Biochemist: The target is an AP complex mu/sigma subunit domain-containing protein from Opisthokonta, and the binder is an 85-residue minibinder.

Target sequence: MIYCIIGFNTNGENRFYRTYSEIDIEEVKSHFNNKSVSIRYLKNYNAVFHRYANMVIAVCVDKEENLLLVGTIINRLMQTFDLLISNICELNFVYALDRIYEVIDRFIMDGKIIEMEPIKLANALNNE

Starting binder: MRRFERAFRRIARRLGGEQRKLAEALLRALRYLARKGEWDAAFDAADFGLDIFLKEFKDSPEARRAYRELKALVDEFEREVRAAQ

Modelled complex:
């Protein structure tokens, strides 16, 4: 089960997040170590962090979740953002923030992964 | 939510060009999250979007005025939503 997904900048400022279980997202963010990819094995959850320039995506999951699958989800999510947003930066994130949340909600429903194909998802969103 | 949307759009329509486009984009994000019942995320998204709006257009007196009005409107709406919970 995915407990949350958090997008934040390297200064720790939130850009987007969804929670699917009770979790302290600020506590999760405190485990980020500035590496481009890291995995943290914590007492009550595992966390995967991917850094893309000054943007970080963190996904927190239960202890039984496949962490390679979680890393794939993060990569596929970023690929989908690239297809929908011509120039990824904080300003363009605000212009497309509703689309960003819609993308997240098409990948993950109630903490479960339901879509992983960036081109298929981008086409579905553009045709709506 | 409908009264909030109308007031938000009224303020945004006084803006031109990119200022109005960014304000309207923020309203779309807030509406999406509100319709999902995600009020904490909605108000955090509003704070993020308004911070970016001010940073991008800080040299515009119109944008600074709209920022203050939109911020007050969002804060009032948040108090109403939280009081109803």
């Amino acid at each position: 089960m995915i407990y949350c997904i958090i997008g934040f900048n390297t200064n720790g400022e939130n850009r987007f997040y969804r929670t699917y279980s009770e979790i302290d997202i600020e506590e999760v963010k405190s485990h980020f170590n500035n590496k481009s990819v890291s995995i943290r094995y914590l007492k009550n959850y595992n966390a995967v962090f991917h850094r893309y320039a000054n943007m970080v995506i963190a996904v927190c999951v239960d202890k039984e979740e496949n962490l390679l699958l979680v890393g794939t989800i993060i990569n596929r999510l970023m690929q989908t953002f690239d297809l929908l947003i011509s120039n990824i930066c904080e300003l363009n994130f605000v212009y497309a923030l509703d689309r960003i949340y819609e993308v997240i909600d098409r990948f993950i429903m109630d903490g479960k992964i339901i879509e992983m194909e960036p081109i298929k998802l981008a086409n579905a969103l553009n045709n709506e | 939510m409908r009264r909030f949307e109308r007031a938000f759009r009224r303020i945004a329509r006084r803006l031109g060009g990119e200022q109005r486009k960014l304000a309207e984009a923020l309203l779309r994000a807030l509406r999406y999250l509100a319709r999902k019942g995600e009020w904490d995320a909605a108000f955090d998204a509003a704070d993020f979007g308004l911070d970016i709006f001010l940073k991008e257009f800080k040299d515009s007196p119109e944008a600074r005025r709209a920022y203050r009005e939109l911020k007050a409107l969002v804060d009032e709406f948040e108090r109403e939503v939280r009081a109803a919970q």

What is the site like?

Structural biologist: The target offers a hydrophobic helical patch of Leu91, Val94, Tyr95, Leu97 and Tyr101, bordered by acidic side chains and by a strand bearing Arg15, Tyr17 and Arg18. The binder covers it with its second and third helices and the loop between them. All structures and binding effects here are computed, and none is measured.

Biochemist: With the starting design as the reference, what do A25L, E38I and G49S do to binding?

Structural biologist: They are predicted to weaken it greatly. The variant cannot be placed reliably, so its contacts are unknown. Isoleucine cannot keep binder Glu38's salt bridge to target Arg18, and leucine may crowd target Tyr95, where Ala25 sits.

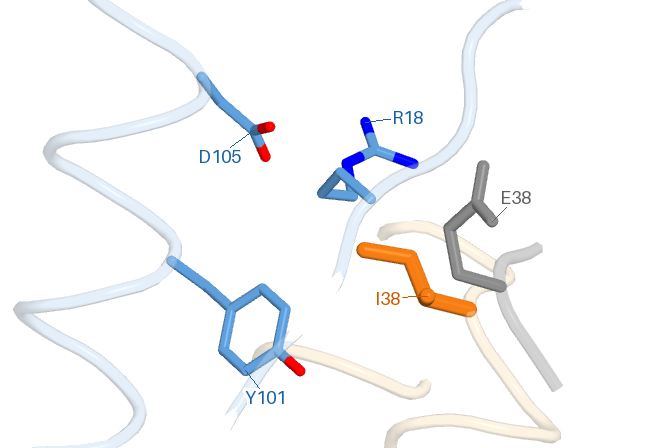
E38I beside target Arg18, Tyr101 and Asp105, with the old side chain gray, the new one orange and target residues blue. These views use one predicted model apiece and draw its polar contacts as dashes; only those that persist from model to model count as bonds in the text.

Biochemist: Say what E18M, E38W and A45Q do to the interaction with the target.

Structural biologist: They loosen it in the prediction, and leave the pose uncertain. Methionine lacks the carboxylate that binder Glu18 offers target Tyr95, and tryptophan gives up the charge pairing with target Arg18. Either could matter, as could added bulk near target Leu97.

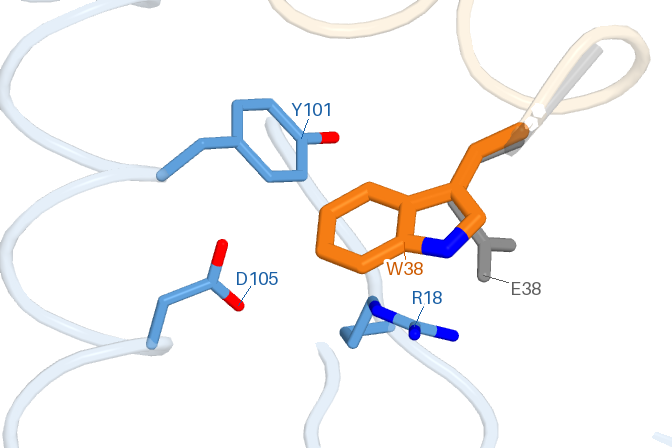
E38W with target Arg18, Tyr101 and Asp105.

Biochemist: Say whether R28S, L33V and A41K raise binding.

Structural biologist: They don't; predicted binding falls steeply, with no dependable pose. Binder Arg28 pairs with target Asp98 and hydrogen-bonds to the Tyr95 backbone, a reach serine probably lacks. The other replacements both alter side chains facing target Tyr101.

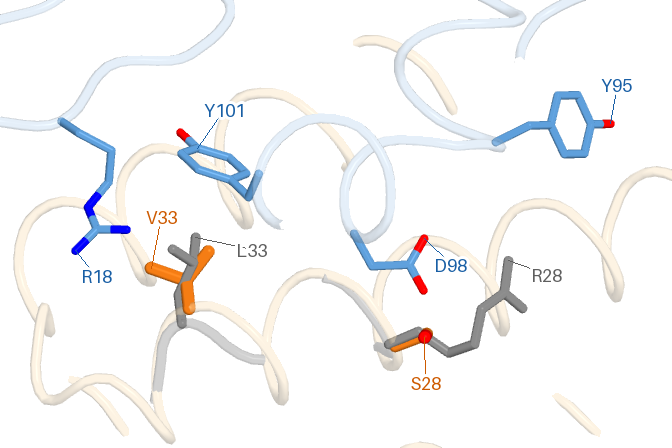
R28S and L33V laid onto the earlier design's pose, with target Arg18, Tyr95, Asp98 and Tyr101.

Biochemist: What do D44E, F48Y and G49Y do to binding?

Structural biologist: They weaken predicted binding sharply, and no clear docking emerges. Binder Asp44 hydrogen-bonds to target Tyr17, while Phe48 lies against target Arg15, Val94 and Leu97. Enlarging both, and putting a ring where Gly49 grazes target Val94, may overfill this face.

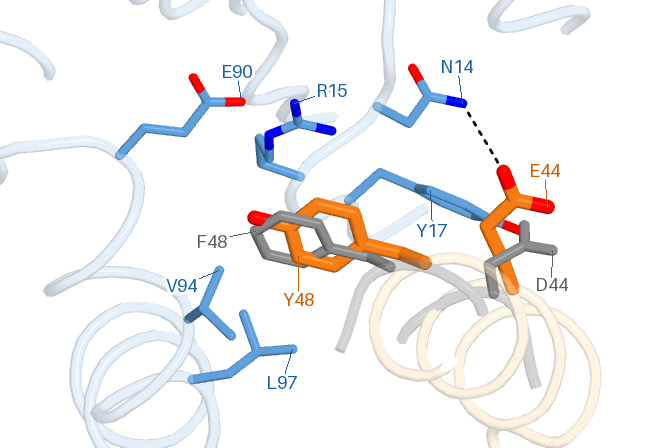
F48Y and D44E with target Asn14, Arg15, Tyr17, Glu90, Val94 and Leu97.

Biochemist: Say what L33F alone does to the interaction.

Structural biologist: It is predicted to loosen it severely. Binder Leu33 rests on target Tyr101, and with phenylalanine there the complex has no reliable arrangement. I infer that the rigid, larger ring does not fit.

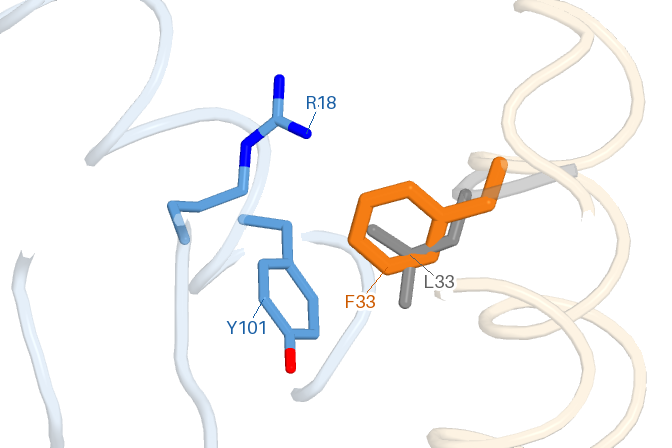
L33F with target Arg18 and Tyr101.

Biochemist: Say whether D40S, A41I and I52A raise binding.

Structural biologist: They don't; computed binding is far lower and the placement uncertain. Binder Asp40 and Ala41 only brush target Tyr17, whereas Ile52 covers target Leu91 and Val94. Alanine may leave that patch underfilled, though the effects cannot be separated.

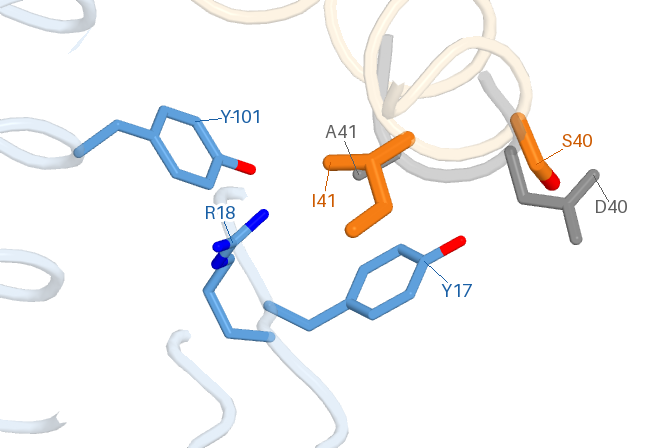
A41I and D40S with target Tyr17, Arg18 and Tyr101.

Biochemist: What do I52V and K58P do to binding?

Structural biologist: They greatly weaken it in the model, which settles on no trustworthy pose. Valine trims the binder side chain facing target Leu91 and Val94. Binder Lys58 has no lasting target contact, but proline might distort its loop.

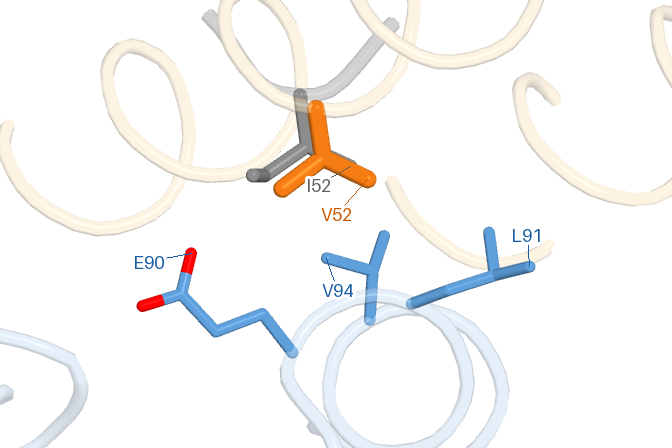
I52V with target Glu90, Leu91 and Val94.

Biochemist: Say what A41Q, I52V and K55R do to the interaction.

Structural biologist: They tighten the predicted interaction greatly, and this variant becomes the reference. Binder Gln41 lies against target Tyr17, which alanine only grazed. Arg55 forms a salt bridge to target Glu90, where lysine had no stable partner. Val52 still covers target Leu91 and Val94, so valine is tolerable here, which casts suspicion on the earlier proline.

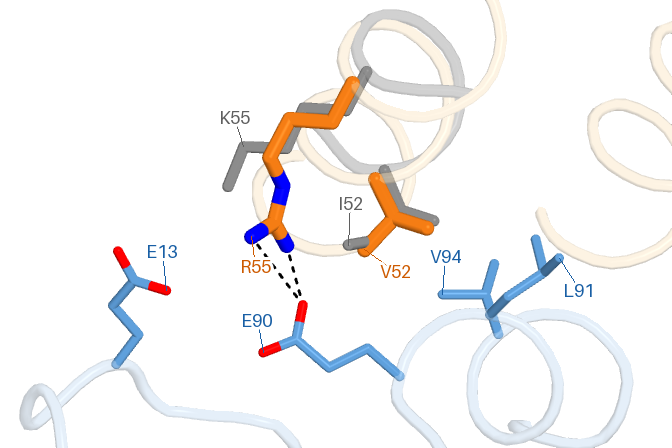
I52V and K55R with target Glu13, Glu90, Leu91 and Val94.

Biochemist: Say whether E18H, E38K and R55N raise binding.

Structural biologist: They don't; they lower predicted binding a great deal. Binder His18 keeps only the backbone hydrogen bond to target Tyr95, Lys38 hardly reaches the like-charged target Arg18, and Asn55 loses the bridge to target Glu90. A new hydrogen bond from binder Gln41 to target Arg18 apparently cannot compensate.

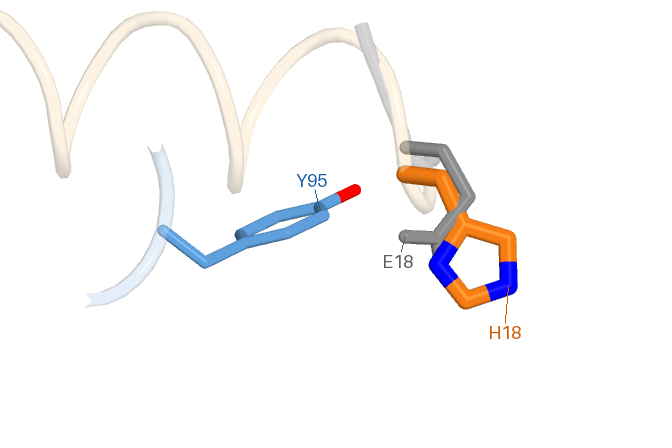
E18H with target Tyr95.

Biochemist: What do A25V and Q41Y do to binding?

Structural biologist: They are expected to weaken it substantially, and the pose becomes unclear. Both add bulk where the binder meets target tyrosines, Ala25 at Tyr95 and Gln41 at Tyr17, so crowding is plausible.

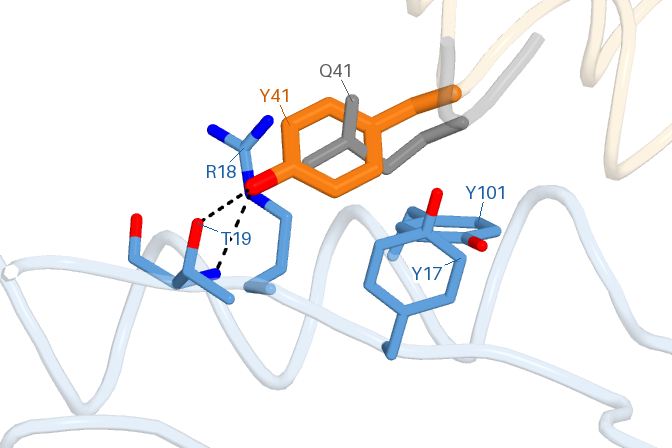
Q41Y with target Tyr17, Arg18, Thr19 and Tyr101.

Biochemist: Say what A42F does to the interaction.

Structural biologist: It tightens the modelled interaction and is carried into the reference. Neither side chain makes steady target contact, so the effect seems indirect, perhaps through the binder's own packing. Binder Gln41 gains a hydrogen bond to the target's Tyr17 backbone and contact with Tyr101, while binder Asp44 shifts its hydrogen bond from target Tyr17 to Asn14.

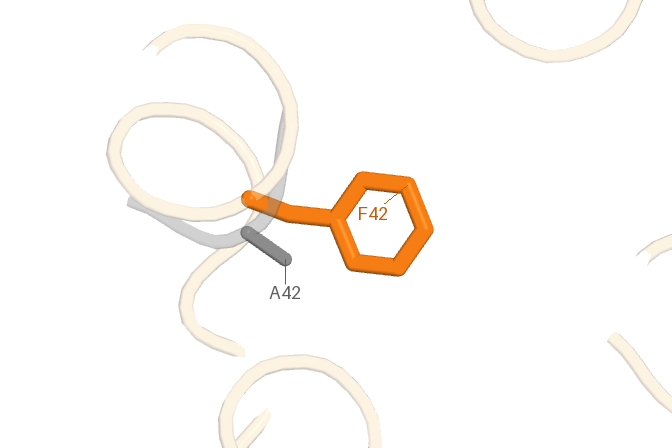
A42F, with no target residue close enough to be drawn.

Biochemist: Say whether Q41A, V52I and R55K raise binding.

Structural biologist: They don't; predicted binding drops steeply. These restore the starting residues while keeping binder Phe42. Ala41 loses the bond to the target's Tyr17 backbone and Lys55 the bridge to target Glu90, though Ile52 now touches that glutamate. This supports the earlier trio as a group.

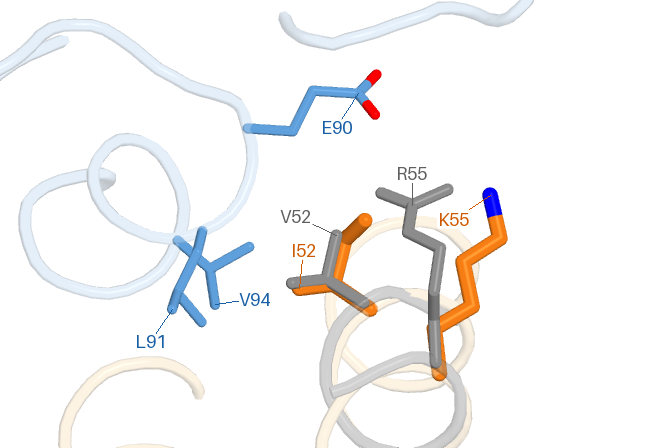
V52I and R55K with target Glu90, Leu91 and Val94.

Biochemist: What do K21R and F48L do to binding?

Structural biologist: They weaken it heavily in the prediction. Binder residue 21 only skims target Tyr95 either way. Phe48 spans target Arg15, Glu90, Phe93, Val94 and Leu97, whereas leucine keeps just Arg15, making the missing ring the likelier cause.

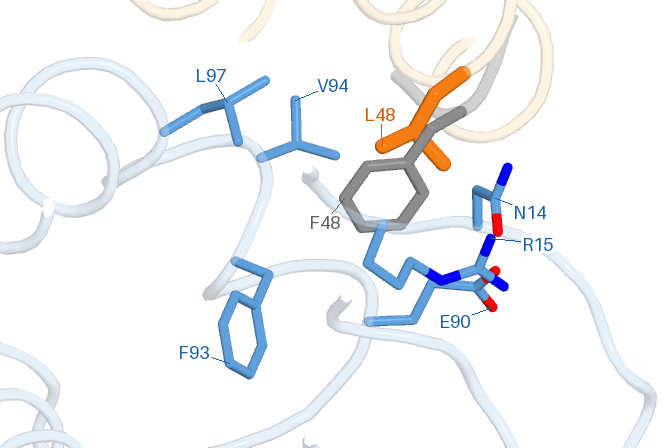
F48L with target Asn14, Arg15, Glu90, Phe93, Val94 and Leu97.

Biochemist: Say what R28F does to the interaction.

Structural biologist: It loosens the computed interaction greatly. Binder Phe28 still touches target Asp98, but the salt bridge is gone, as is the hydrogen bond to the target's Tyr95 backbone. The position appears to need arginine's charge and hydrogen-bond donors more than bulk.

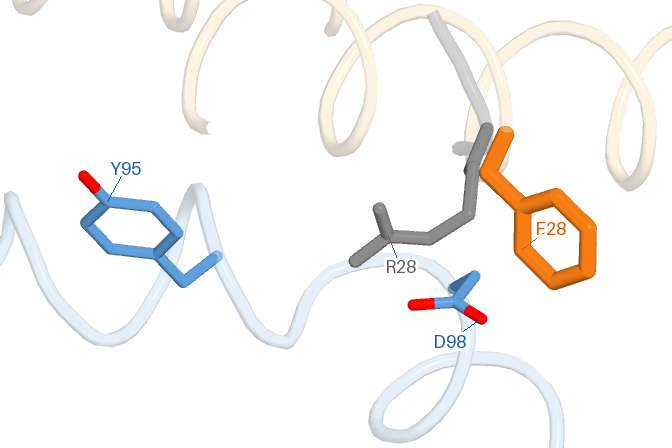
R28F with target Tyr95 and Asp98.

Biochemist: Say whether E38Y and D51E raise binding.

Structural biologist: They do in the prediction, and both enter the reference. Binder Tyr38 gives up glutamate's salt bridge to target Arg18, but packs against and hydrogen-bonds to both Arg18 and target Asp105. Binder Asp44 returns to target Tyr17. Binder Glu51 approaches the like-charged target Glu13, so tyrosine looks the likelier contributor, though it is not tested alone.

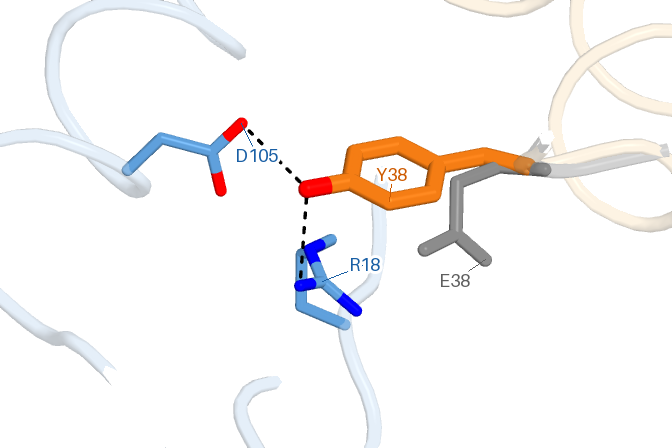
E38Y with target Arg18 and Asp105.

Biochemist: What do Y32H and L33V do to binding?

Structural biologist: They weaken predicted binding by a wide margin. Binder His32 keeps tyrosine's contacts with target Tyr101, Glu102 and Asp105, even adding a hydrogen bond to Glu102, and Val33 still meets Tyr101. The cost may lie nearby: binder Tyr38 loses its hydrogen bonds, and Arg28 its bond to the target's Tyr95 backbone.

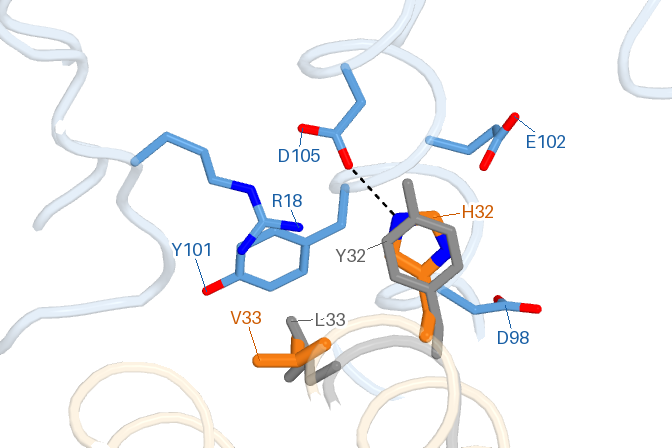
Y32H and L33V with target Arg18, Asp98, Tyr101, Glu102 and Asp105.

Biochemist: Say what F48N and R55E do to the interaction.

Structural biologist: They loosen it, as modelled. Binder Asn48 trades the ring's broad packing for a hydrogen bond to the target's Asn14 backbone, and Glu55 cannot pair with target Glu90. The contacts don't explain why this costs less than the variant containing F48L.

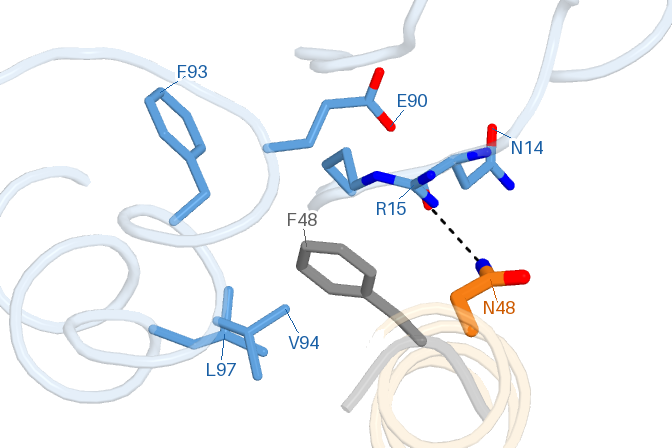
F48N with target Asn14, Arg15, Glu90, Phe93, Val94 and Leu97.

Biochemist: Say whether L22W, A29M and E56W raise binding.

Structural biologist: They don't; expected binding is much lower, without a credible pose. Binder Leu22 fits against target Leu91, Val94 and Tyr95, Ala29 against Leu97 and Asp98, and Glu56 against Leu91. Larger side chains may hold the surfaces apart.

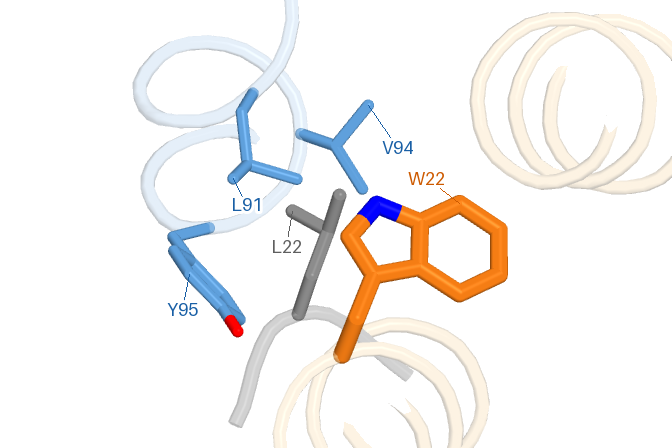
L22W with target Leu91, Val94 and Tyr95.

Biochemist: What do Q41A and V52A do to binding?

Structural biologist: They are predicted to weaken it greatly. Binder Ala41 keeps target Tyr101 but loses Tyr17, and Ala52 touches target Glu90 in place of Leu91 and Val94. Binder Asp40 picks up a backbone hydrogen bond to target Tyr17 as Asp44 loses its own. Both alanines seem too short.

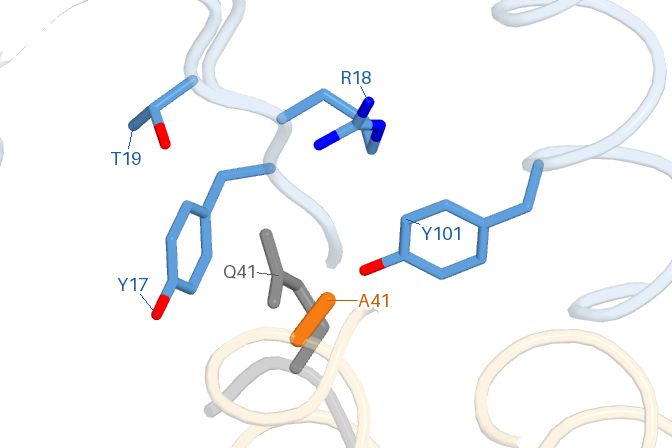
Q41A with target Tyr17, Arg18, Thr19 and Tyr101.

Biochemist: Which design is best overall?

Structural biologist: The one carrying E38Y, A41Q, A42F, D51E, I52V and K55R. Its predicted binding is far stronger than the starting design's, and its interface is modelled with confidence.

Final binder: MRRFERAFRRIARRLGGEQRKLAEALLRALRYLARKGYWDQFFDAADFGLEVFLREFKDSPEARRAYRELKALVDEFEREVRAAQ

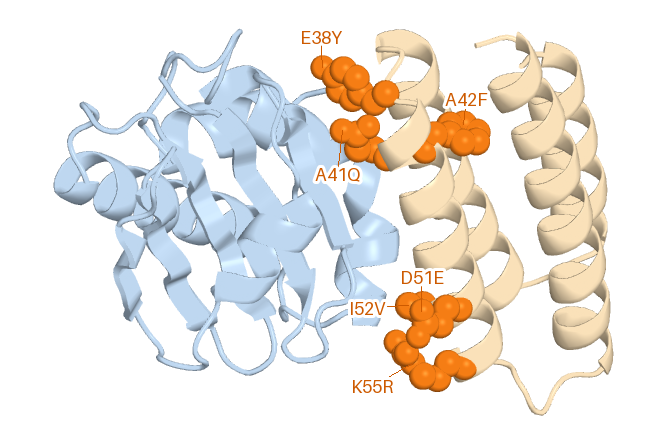
The final complex, with the target pale blue, the binder pale orange and side chains that differ from the start as orange spheres.

Biochemist: So what does this target want from a binder?

Structural biologist: The predictions favor a closely fitted hydrophobic center: binder Phe48 over target Phe93 and Val94, Leu22 and Val52 over target Leu91 and Val94, Leu33 against target Tyr101, and small alanines at 25 and 29. Behind the interface, they favor binder Phe42.

Around that center, they favor binder Arg28 and Arg55 opposite target Asp98 and Glu90. Hydrogen bonds complete the rim, from binder Glu18 to target Tyr95, Gln41 and Asp44 to target Tyr17, Tyr32 to target Asp105, and Tyr38 to target Arg18 and Asp105.

They argue most directly against phenylalanine at binder positions 28 and 33. Less certainly, because the replacements come in groups, they disfavor losing the ring at 48, shrinking 41 or 52 to alanine, removing Arg55, and adding bulk at 22, 25 or 29.